Interviewer: The target is pyruvate synthase from Archaea, possibly a single domain of it.

Target sequence: MIEIRLHARAGQGMVTGAELIALAANYEGKSSQAFPFFGSEKRGPPVEAYARIADKPIMIHEEISEPDYVIVGDASILDSVDVCAGLKEDGIVIINSDKKPGELGLKAKRVFTVDATEVALKHFKKLILNTVMLGAFCKVTGVVKLESVKRAIKEKLGEKFSEKIIEANINAIQEIYDTMEVEKVKV

Starting minibinder sequence: MKRFEELSPDDQEVVRRAIRAGRYFLESGPAEDPDEPPPVILYAPAEKDGELRTVYVSLTPVVSPEDLL

Predicted structure:
Amino acid sequence: MIEIRLHARAGQGMVTGAELIALAANYEGKSSQAFPFFGSEKRGPPVEAYARIADKPIMIHEEISEPDYVIVGDASILDSVDVCAGLKEDGIVIINSDKKPGELGLKAKRVFTVDATEVALKHFKKLILNTVMLGAFCKVTGVVKLESVKRAIKEKLGEKFSEKIIEANINAIQEIYDTMEVEKVKV
Amino acid sequence: MKRFEELSPDDQEVVRRAIRAGRYFLESGPAEDPDEPPPVILYAPAEKDGELRTVYVSLTPVVSPEDLL
Repeated sequence: MIEIRLHARAGQGMVTGAELIALAANYEGKSSQAFPFFGSEKRGPPVEAYARIADKPIMIHEEISEPDYVIVGDASILDSVDVCAGLKEDGIVIINSDKKPGELGLKAKRVFTVDATEVALKHFKKLILNTVMLGAFCKVTGVVKLESVKRAIKEKLGEKFSEKIIEANINAIQEIYDTMEVEKVKV
Repeated sequence: MKRFEELSPDDQEVVRRAIRAGRYFLESGPAEDPDEPPPVILYAPAEKDGELRTVYVSLTPVVSPEDLL
């Protein structure tokens, strides 16, 4: 079973990144689960989301405490959030930052950075940053294929956003995937 | 399995409360048809009259939980 934690900014509603990973896994013949952070009923939208991927049906309904992968859409949260909390020893952090991994002071052994904000500005000004981070996730981990993520974006978001916006986001994830220099962890 | 609009008003409100609280799971299996997205099951644990129970809702992948609010 693969367990993923996503850190998302408040005000974006439900974190679509987890749902897109989950749908991409289903297109690859796998079972999936996506859910938000369990918070107080009096709190605003969740700031964290989670995904599980397995070859067999997922029978558990509990929080993820020891993720294999962490995706961070905005490095500004590092001042208040320990994004490495519970991360497995060989776990990976993928973070949207213009800094080098060593400049972030993270305790994780395996940290990858990508300037997804710069890529997004290049393709369009209005961006779904958590969606474009999935290009880096595909490249670094190979957990899901890039083409499955593109298909998931079209299916889930294609009726909510203009075709031009969807195409721009797909082109941005392709650019990240093509230009990011990393050794793949696993397929 | 019921779609959201097929639920009783009481069960719809249970689902909405779970969505507002971030206390739900979206679950799906392998796509059966390579040309169609798989159905999604929203699992909402709830308490009614001191008893624990779960409401299950069938969704399409285009429907996000916040769309039901």

Designer: However plausible they seem, all the structures and binding effects here are computed rather than measured.

Interviewer: What happens with leucine in place of Glu66, in a loop near the binder's C-terminus?

Designer: The variant is predicted to bind worse, so the starting design remains the incumbent. Neither side chain has a lasting contact with the target. Elsewhere, binder Glu27 gains packing against target Gln33, but binder Phe25, Pro37 and Ser64 lose their respective contacts with target Gln33, Glu155 and Lys156. Nothing at the edited position explains those shifts.

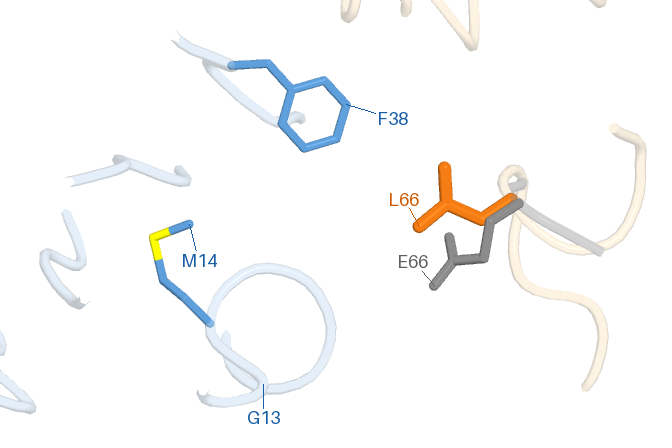
Leucine (orange) in place of binder Glu66 (gray), with target Gly13, Met14 and Phe38 in blue. Here and below, any dashes link polar atoms that lie close in one sampled model; the text goes by what most predictions agree on, which may be fewer bonds.

Interviewer: And phenylalanine in place of Tyr43, on the binder's second strand?

Designer: That ranks higher and becomes the incumbent. Both rings rest against target His61, and binder Glu27 gains packing against target Gln33. The edit removes only a hydroxyl, so the ring is probably what this site needs.

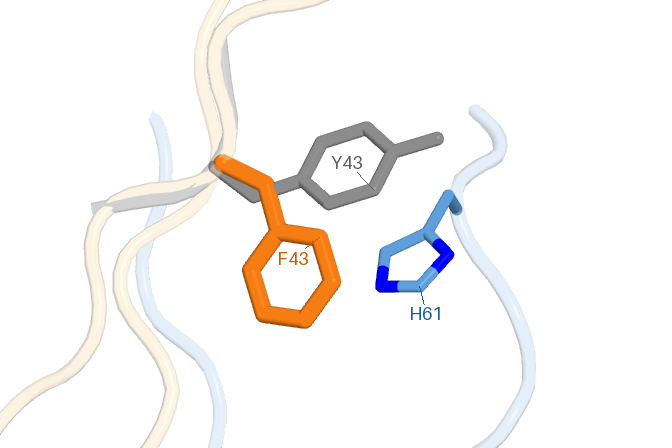
Phenylalanine in place of binder Tyr43, with target His61.

Interviewer: What about methionine in place of Pro30, in the loop after the binder's first strand?

Designer: It is predicted to weaken binding greatly, and proline stays. Proline lies against target Gly29 and Lys30, whereas the methionine variant cannot be placed reliably on the target. Proline restricts its own backbone, so it may hold this loop in a shape that fits.

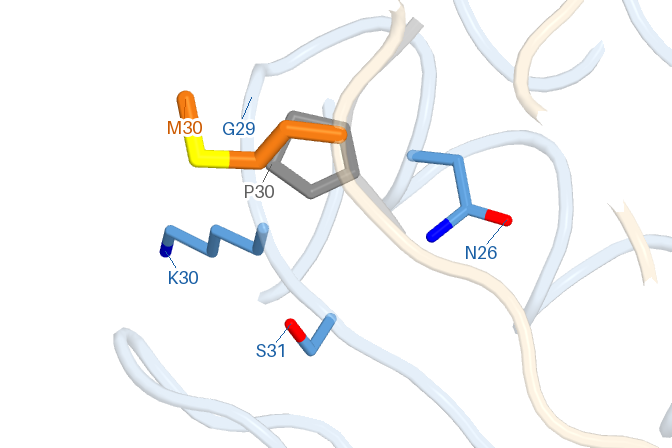
Methionine in place of binder Pro30, with target Asn26, Gly29, Lys30 and Ser31.

Interviewer: How does tyrosine in place of Pro38, another binder loop residue, fare?

Designer: It underperforms in silico and is dropped. Tyrosine keeps proline's contacts with target Leu23 and Asn26 and also reaches target Tyr27. However, binder Ala31 loses its own contact with that tyrosine and its backbone hydrogen bond to target Asn26, while binder Pro37 leaves target Glu155. The larger ring seems to displace its neighbours.

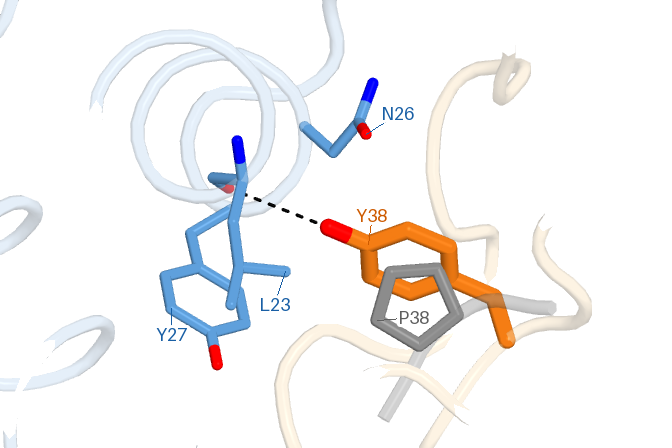
Tyrosine in place of binder Pro38, with target Leu23, Asn26 and Tyr27.

Interviewer: On the binder's first strand, what does aspartate in place of Tyr24 do?

Designer: This variant ranks far lower, so tyrosine stays. Its ring sits against target Pro36, and with aspartate no dependable binding arrangement emerges. Aromatic rings pair well with proline, and a short, charged side chain probably cannot supply that surface.

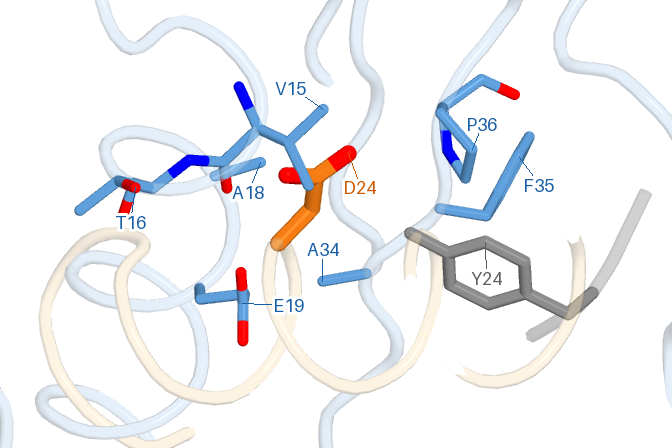
Aspartate in place of binder Tyr24, overlaid on the incumbent's pose, with target Val15, Glu19, Phe35 and Pro36.

Interviewer: Suppose that strand has both glutamate in place of Tyr24 and tyrosine in place of Leu26?

Designer: The variant is predicted to bind far worse, and neither edit is kept. In the incumbent, Tyr24 meets target Pro36, while Leu26 lies against target Glu19 and Ala34 and pairs its backbone with the latter. The variant's position on the target is uncertain. Loss of the ring, crowding at position 26 or both could be responsible.

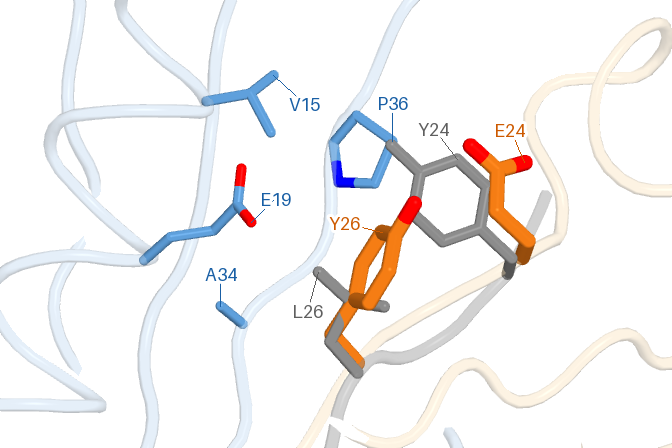
Glutamate in place of binder Tyr24 and tyrosine in place of binder Leu26, overlaid on the incumbent's pose, with target Val15, Glu19, Ala34 and Pro36.

Interviewer: What about threonine in place of Ser28, further along that strand?

Designer: It ranks far lower, so serine stays. Both residues pair their backbone with target Ser32, and threonine adds further hydrogen bonding there. But serine's hydrogen bonds to target Asn26 give way to simple packing. Binder Pro30 also loses target Gly29 and Lys30, and binder Ala31 loses its backbone bond to target Asn26. Even an extra methyl group may be enough to push the following loop away.

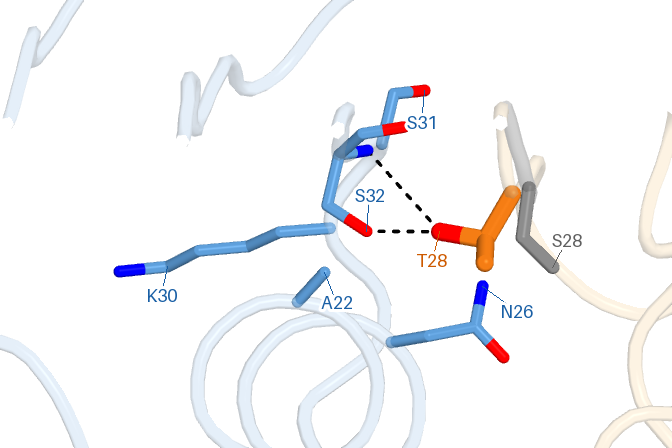
Threonine in place of binder Ser28, with target Ala22, Asn26, Lys30 and Ser32.

Interviewer: And aspartate in place of Gly29, in the adjoining binder loop?

Designer: It ranks about the same, and the incumbent stands. Glycine's backbone hydrogen bond to target Asn26 is exchanged for a hydrogen bond to target Ser31 and packing against target Pro57. Meanwhile, binder Ala31 loses target Asn26 and Tyr27, and binder Pro37 loses target Glu155. The gains and losses plausibly cancel.

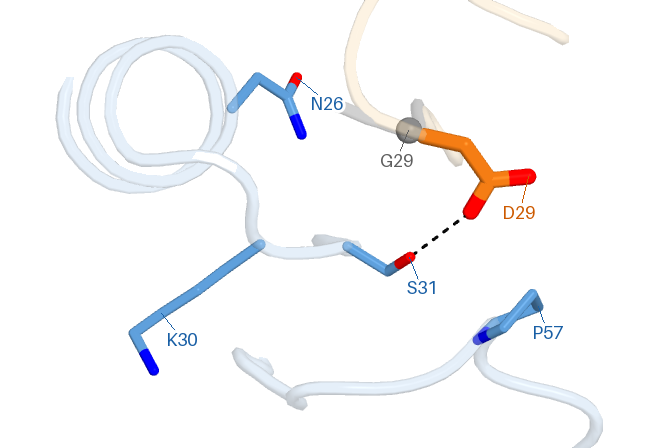
Aspartate in place of binder Gly29, with target Asn26, Lys30, Ser31 and Pro57.

Interviewer: What comes of glutamate in place of Leu26 in the binder?

Designer: That edit is predicted to weaken binding sharply and is discarded. Leucine contacts target Glu19 and Ala34, but the glutamate variant has no trustworthy placement. A carboxylate here would probably be repelled by target Glu19, and leucine's nonpolar packing would be lost too.

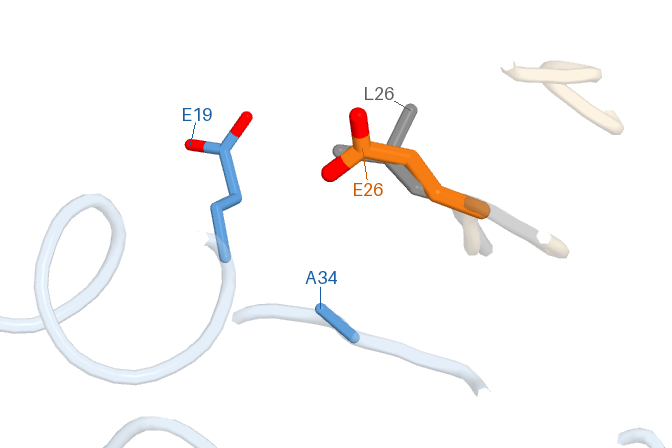
Glutamate in place of binder Leu26, overlaid on the incumbent's pose, with target Glu19 and Ala34.

Interviewer: How about aspartate in place of Glu27, its neighbour on the strand?

Designer: This one outperforms the incumbent in silico, so Asp27 is carried forward with Phe43. Aspartate keeps the hydrogen bonds to target Gln33 and His61 and still lies against the histidine, though no longer against the glutamine. Binder Ser28 gains a hydrogen bond to target Ser32, and binder Pro38 reaches target Tyr27. In exchange, binder Gly29 and Ala31 lose their backbone bonds to target Asn26, and binder Pro30 loses target Lys30. The shorter side chain may make the same bonds with less flexibility to give up, though such mixed changes leave the cause open.

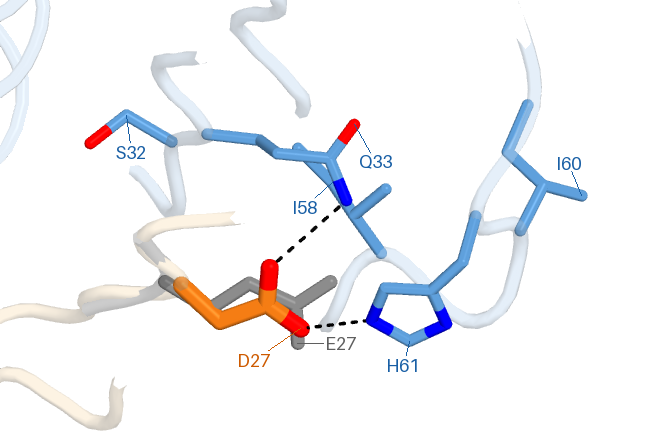
Aspartate in place of binder Glu27, with target Ser32, Gln33, Ile58 and His61.

Interviewer: What if the binder takes aspartate in place of Phe25 together with glutamine in place of Ser28?

Designer: The pair ranks far lower, and both edits are dropped. Binder Phe25 nestles among target Gln33, Phe35, Phe38, His61 and Glu62, while binder Ser28 hydrogen-bonds to target Asn26 and Ser32. No reliable complex is predicted for the variant. Putting a charge in that partly aromatic patch looks costly, but so does enlarging position 28, and the two effects cannot be separated.

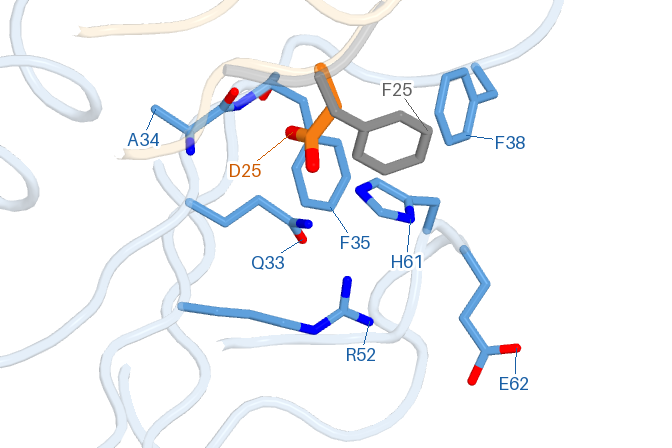
Aspartate in place of binder Phe25, overlaid on the incumbent's pose, with target Gln33, Phe35, Phe38, His61 and Glu62.

Interviewer: And arginine in place of Ser28, as the binder's only edit?

Designer: The variant is predicted to bind much worse, so serine remains. Arginine keeps the backbone pairing with target Ser32 and stretches across target Ala22, Leu23 and Asn26, but it lacks serine's side-chain hydrogen bonds and brings a positive charge near target Lys156. Binder Gly29, Ala31 and Pro34 gain contacts, while binder Pro38 loses target Leu23 and Asn26. Arginine appears to compete for that proline's space, with repulsion perhaps adding to the cost.

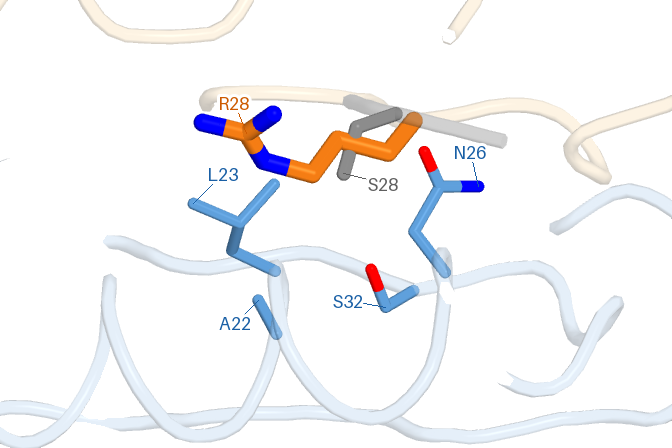
Arginine in place of binder Ser28, with target Ala22, Leu23, Asn26 and Ser32.

Interviewer: What about glutamine in place of Gly29 in the binder's loop, with valine in place of Pro45 on its second strand?

Designer: Together they are predicted to strengthen binding, and both join the incumbent. By now glycine only grazes the target, whereas glutamine hydrogen-bonds to target Ser31 and rests against target Pro57. Binder Pro30 also regains target Lys30. Neither residue at position 45 keeps a contact with the target. It is tempting to credit glutamine, but aspartate makes the same contacts in an earlier variant without a gain, and valine, which suits strands better than proline, could help the binder's fold. Neither edit is isolated.

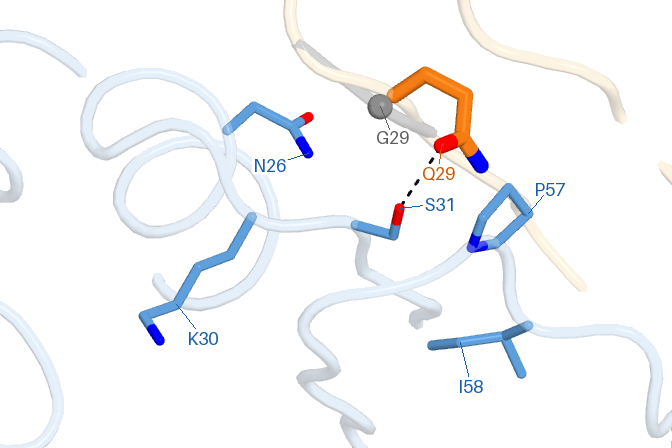
Glutamine in place of binder Gly29, with target Asn26, Lys30, Ser31 and Pro57.

Interviewer: How does the binder do with arginine in place of Tyr24?

Designer: It underperforms badly in silico, and tyrosine is retained. The incumbent has its ring against target Pro36, while the variant has no well-defined docking position. Since both a negative and a positive replacement rank far lower, the loss of the aromatic ring is a likelier explanation than the sign of the charge.

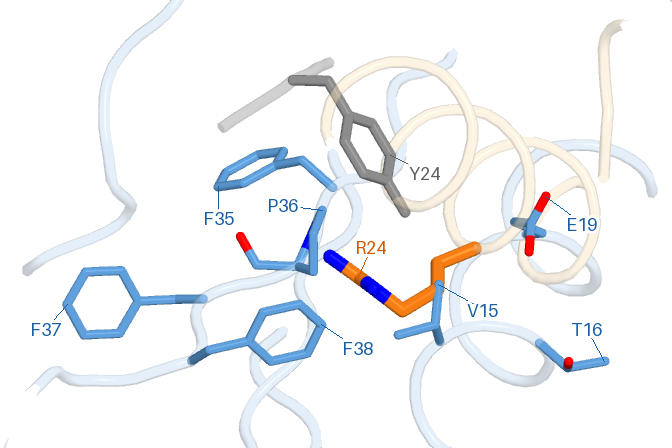
Arginine in place of binder Tyr24, overlaid on the incumbent's pose, with target Val15, Glu19, Pro36 and Phe38.

Interviewer: And phenylalanine in place of Pro61, in the binder's C-terminal loop?

Designer: Predicted binding is essentially unchanged, so the incumbent keeps proline. Both residues touch target Leu23 and make a backbone hydrogen bond to target Lys156. Phenylalanine also reaches target Glu19 and Ala22. There seems to be room for the ring, though its extra packing may only make up for the rigidity lost with proline.

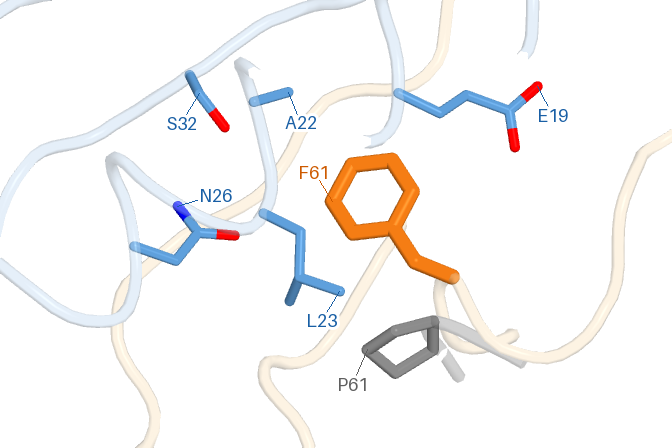
Phenylalanine in place of binder Pro61, with target Glu19, Ala22 and Leu23.

Interviewer: What does asparagine in place of Ser28 do to the binder?

Designer: It ranks far lower and is not kept. In this incumbent, serine's steady contact is its backbone pairing with target Ser32, and with asparagine the binder's placement becomes unreliable. Threonine, arginine and asparagine differ chemically but are all larger than serine, which suggests that space is the limit.

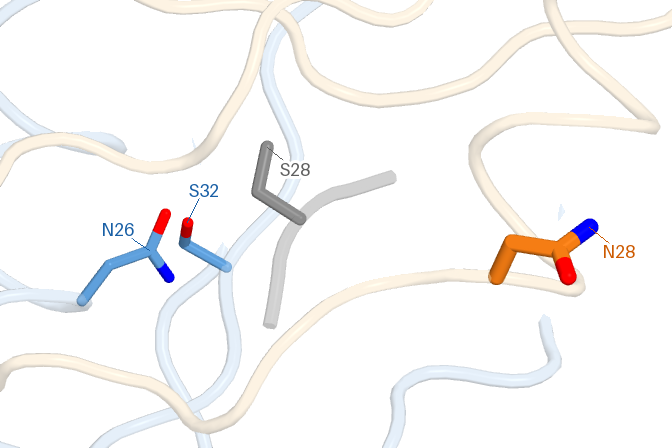
Asparagine in place of binder Ser28, overlaid on the incumbent's pose, with target Asn26 and Ser32.

Interviewer: What about tyrosine in place of Pro30 in the binder?

Designer: That variant is predicted to bind far worse, so proline stays. Tyrosine still touches target Gly29 but loses target Lys30, while binder Ser64 gains a hydrogen bond to target Glu19. These modest changes hardly explain so large a drop. Taken with the methionine variant, the result suggests that proline's backbone shape matters.

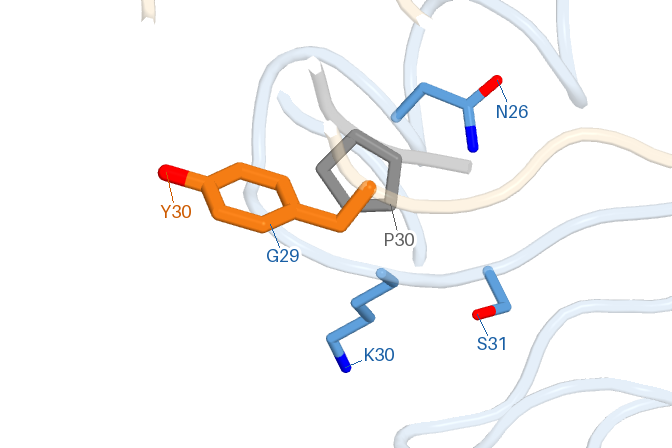
Tyrosine in place of binder Pro30, with target Asn26, Gly29, Lys30 and Ser31.

Interviewer: Which design is best overall?

Designer: The one with aspartate in place of Glu27, glutamine in place of Gly29, phenylalanine in place of Tyr43 and valine in place of Pro45. It ranks far higher than the starting design, and its interface is predicted with confidence.

Final sequence: MKRFEELSPDDQEVVRRAIRAGRYFLDSQPAEDPDEPPPVILFAVAEKDGELRTVYVSLTPVVSPEDLL

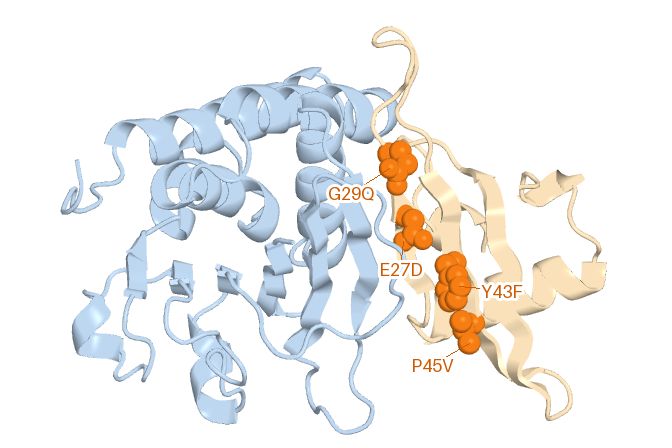
The whole final complex, with the target in pale blue, the binder in pale orange and the side chains that differ from the start as orange spheres.

Interviewer: So what does this target want from a binder?

Designer: The predictions favor a binder strand, here residues 24 to 28, that pairs its backbone with target Ser32 and Ala34. Along it, they favor an aromatic ring at 24 against target Pro36, leucine at 26 beside target Glu19, a short acid at 27 bonding to target Gln33 and His61, and a small serine at 28. Binder Phe25 covers the patch around target Phe35 and His61, though no variant isolates its contribution, and phenylalanine is preferred over tyrosine at binder position 43.

In the binder's loops, prolines at 30 and 38 suit target Gly29 and Lys30 and the target helix bearing Leu23, respectively. Binder position 29 accepts a polar side chain reaching target Ser31, with glutamine favored in combination with Val45, and position 61 takes proline or phenylalanine. Binder Ser64 hydrogen-bonds to target Lys156 and Lys160, and binder Asp67 forms a salt bridge with the latter, though neither position is varied.

The predictions argue against charge at binder positions 24 and 26, extra bulk at 28, replacing Pro30, tyrosine at 38 and, for unclear reasons, leucine at 66. They also show that a side chain can gain contacts while its neighbours lose theirs, so an edit is best judged across the whole interface.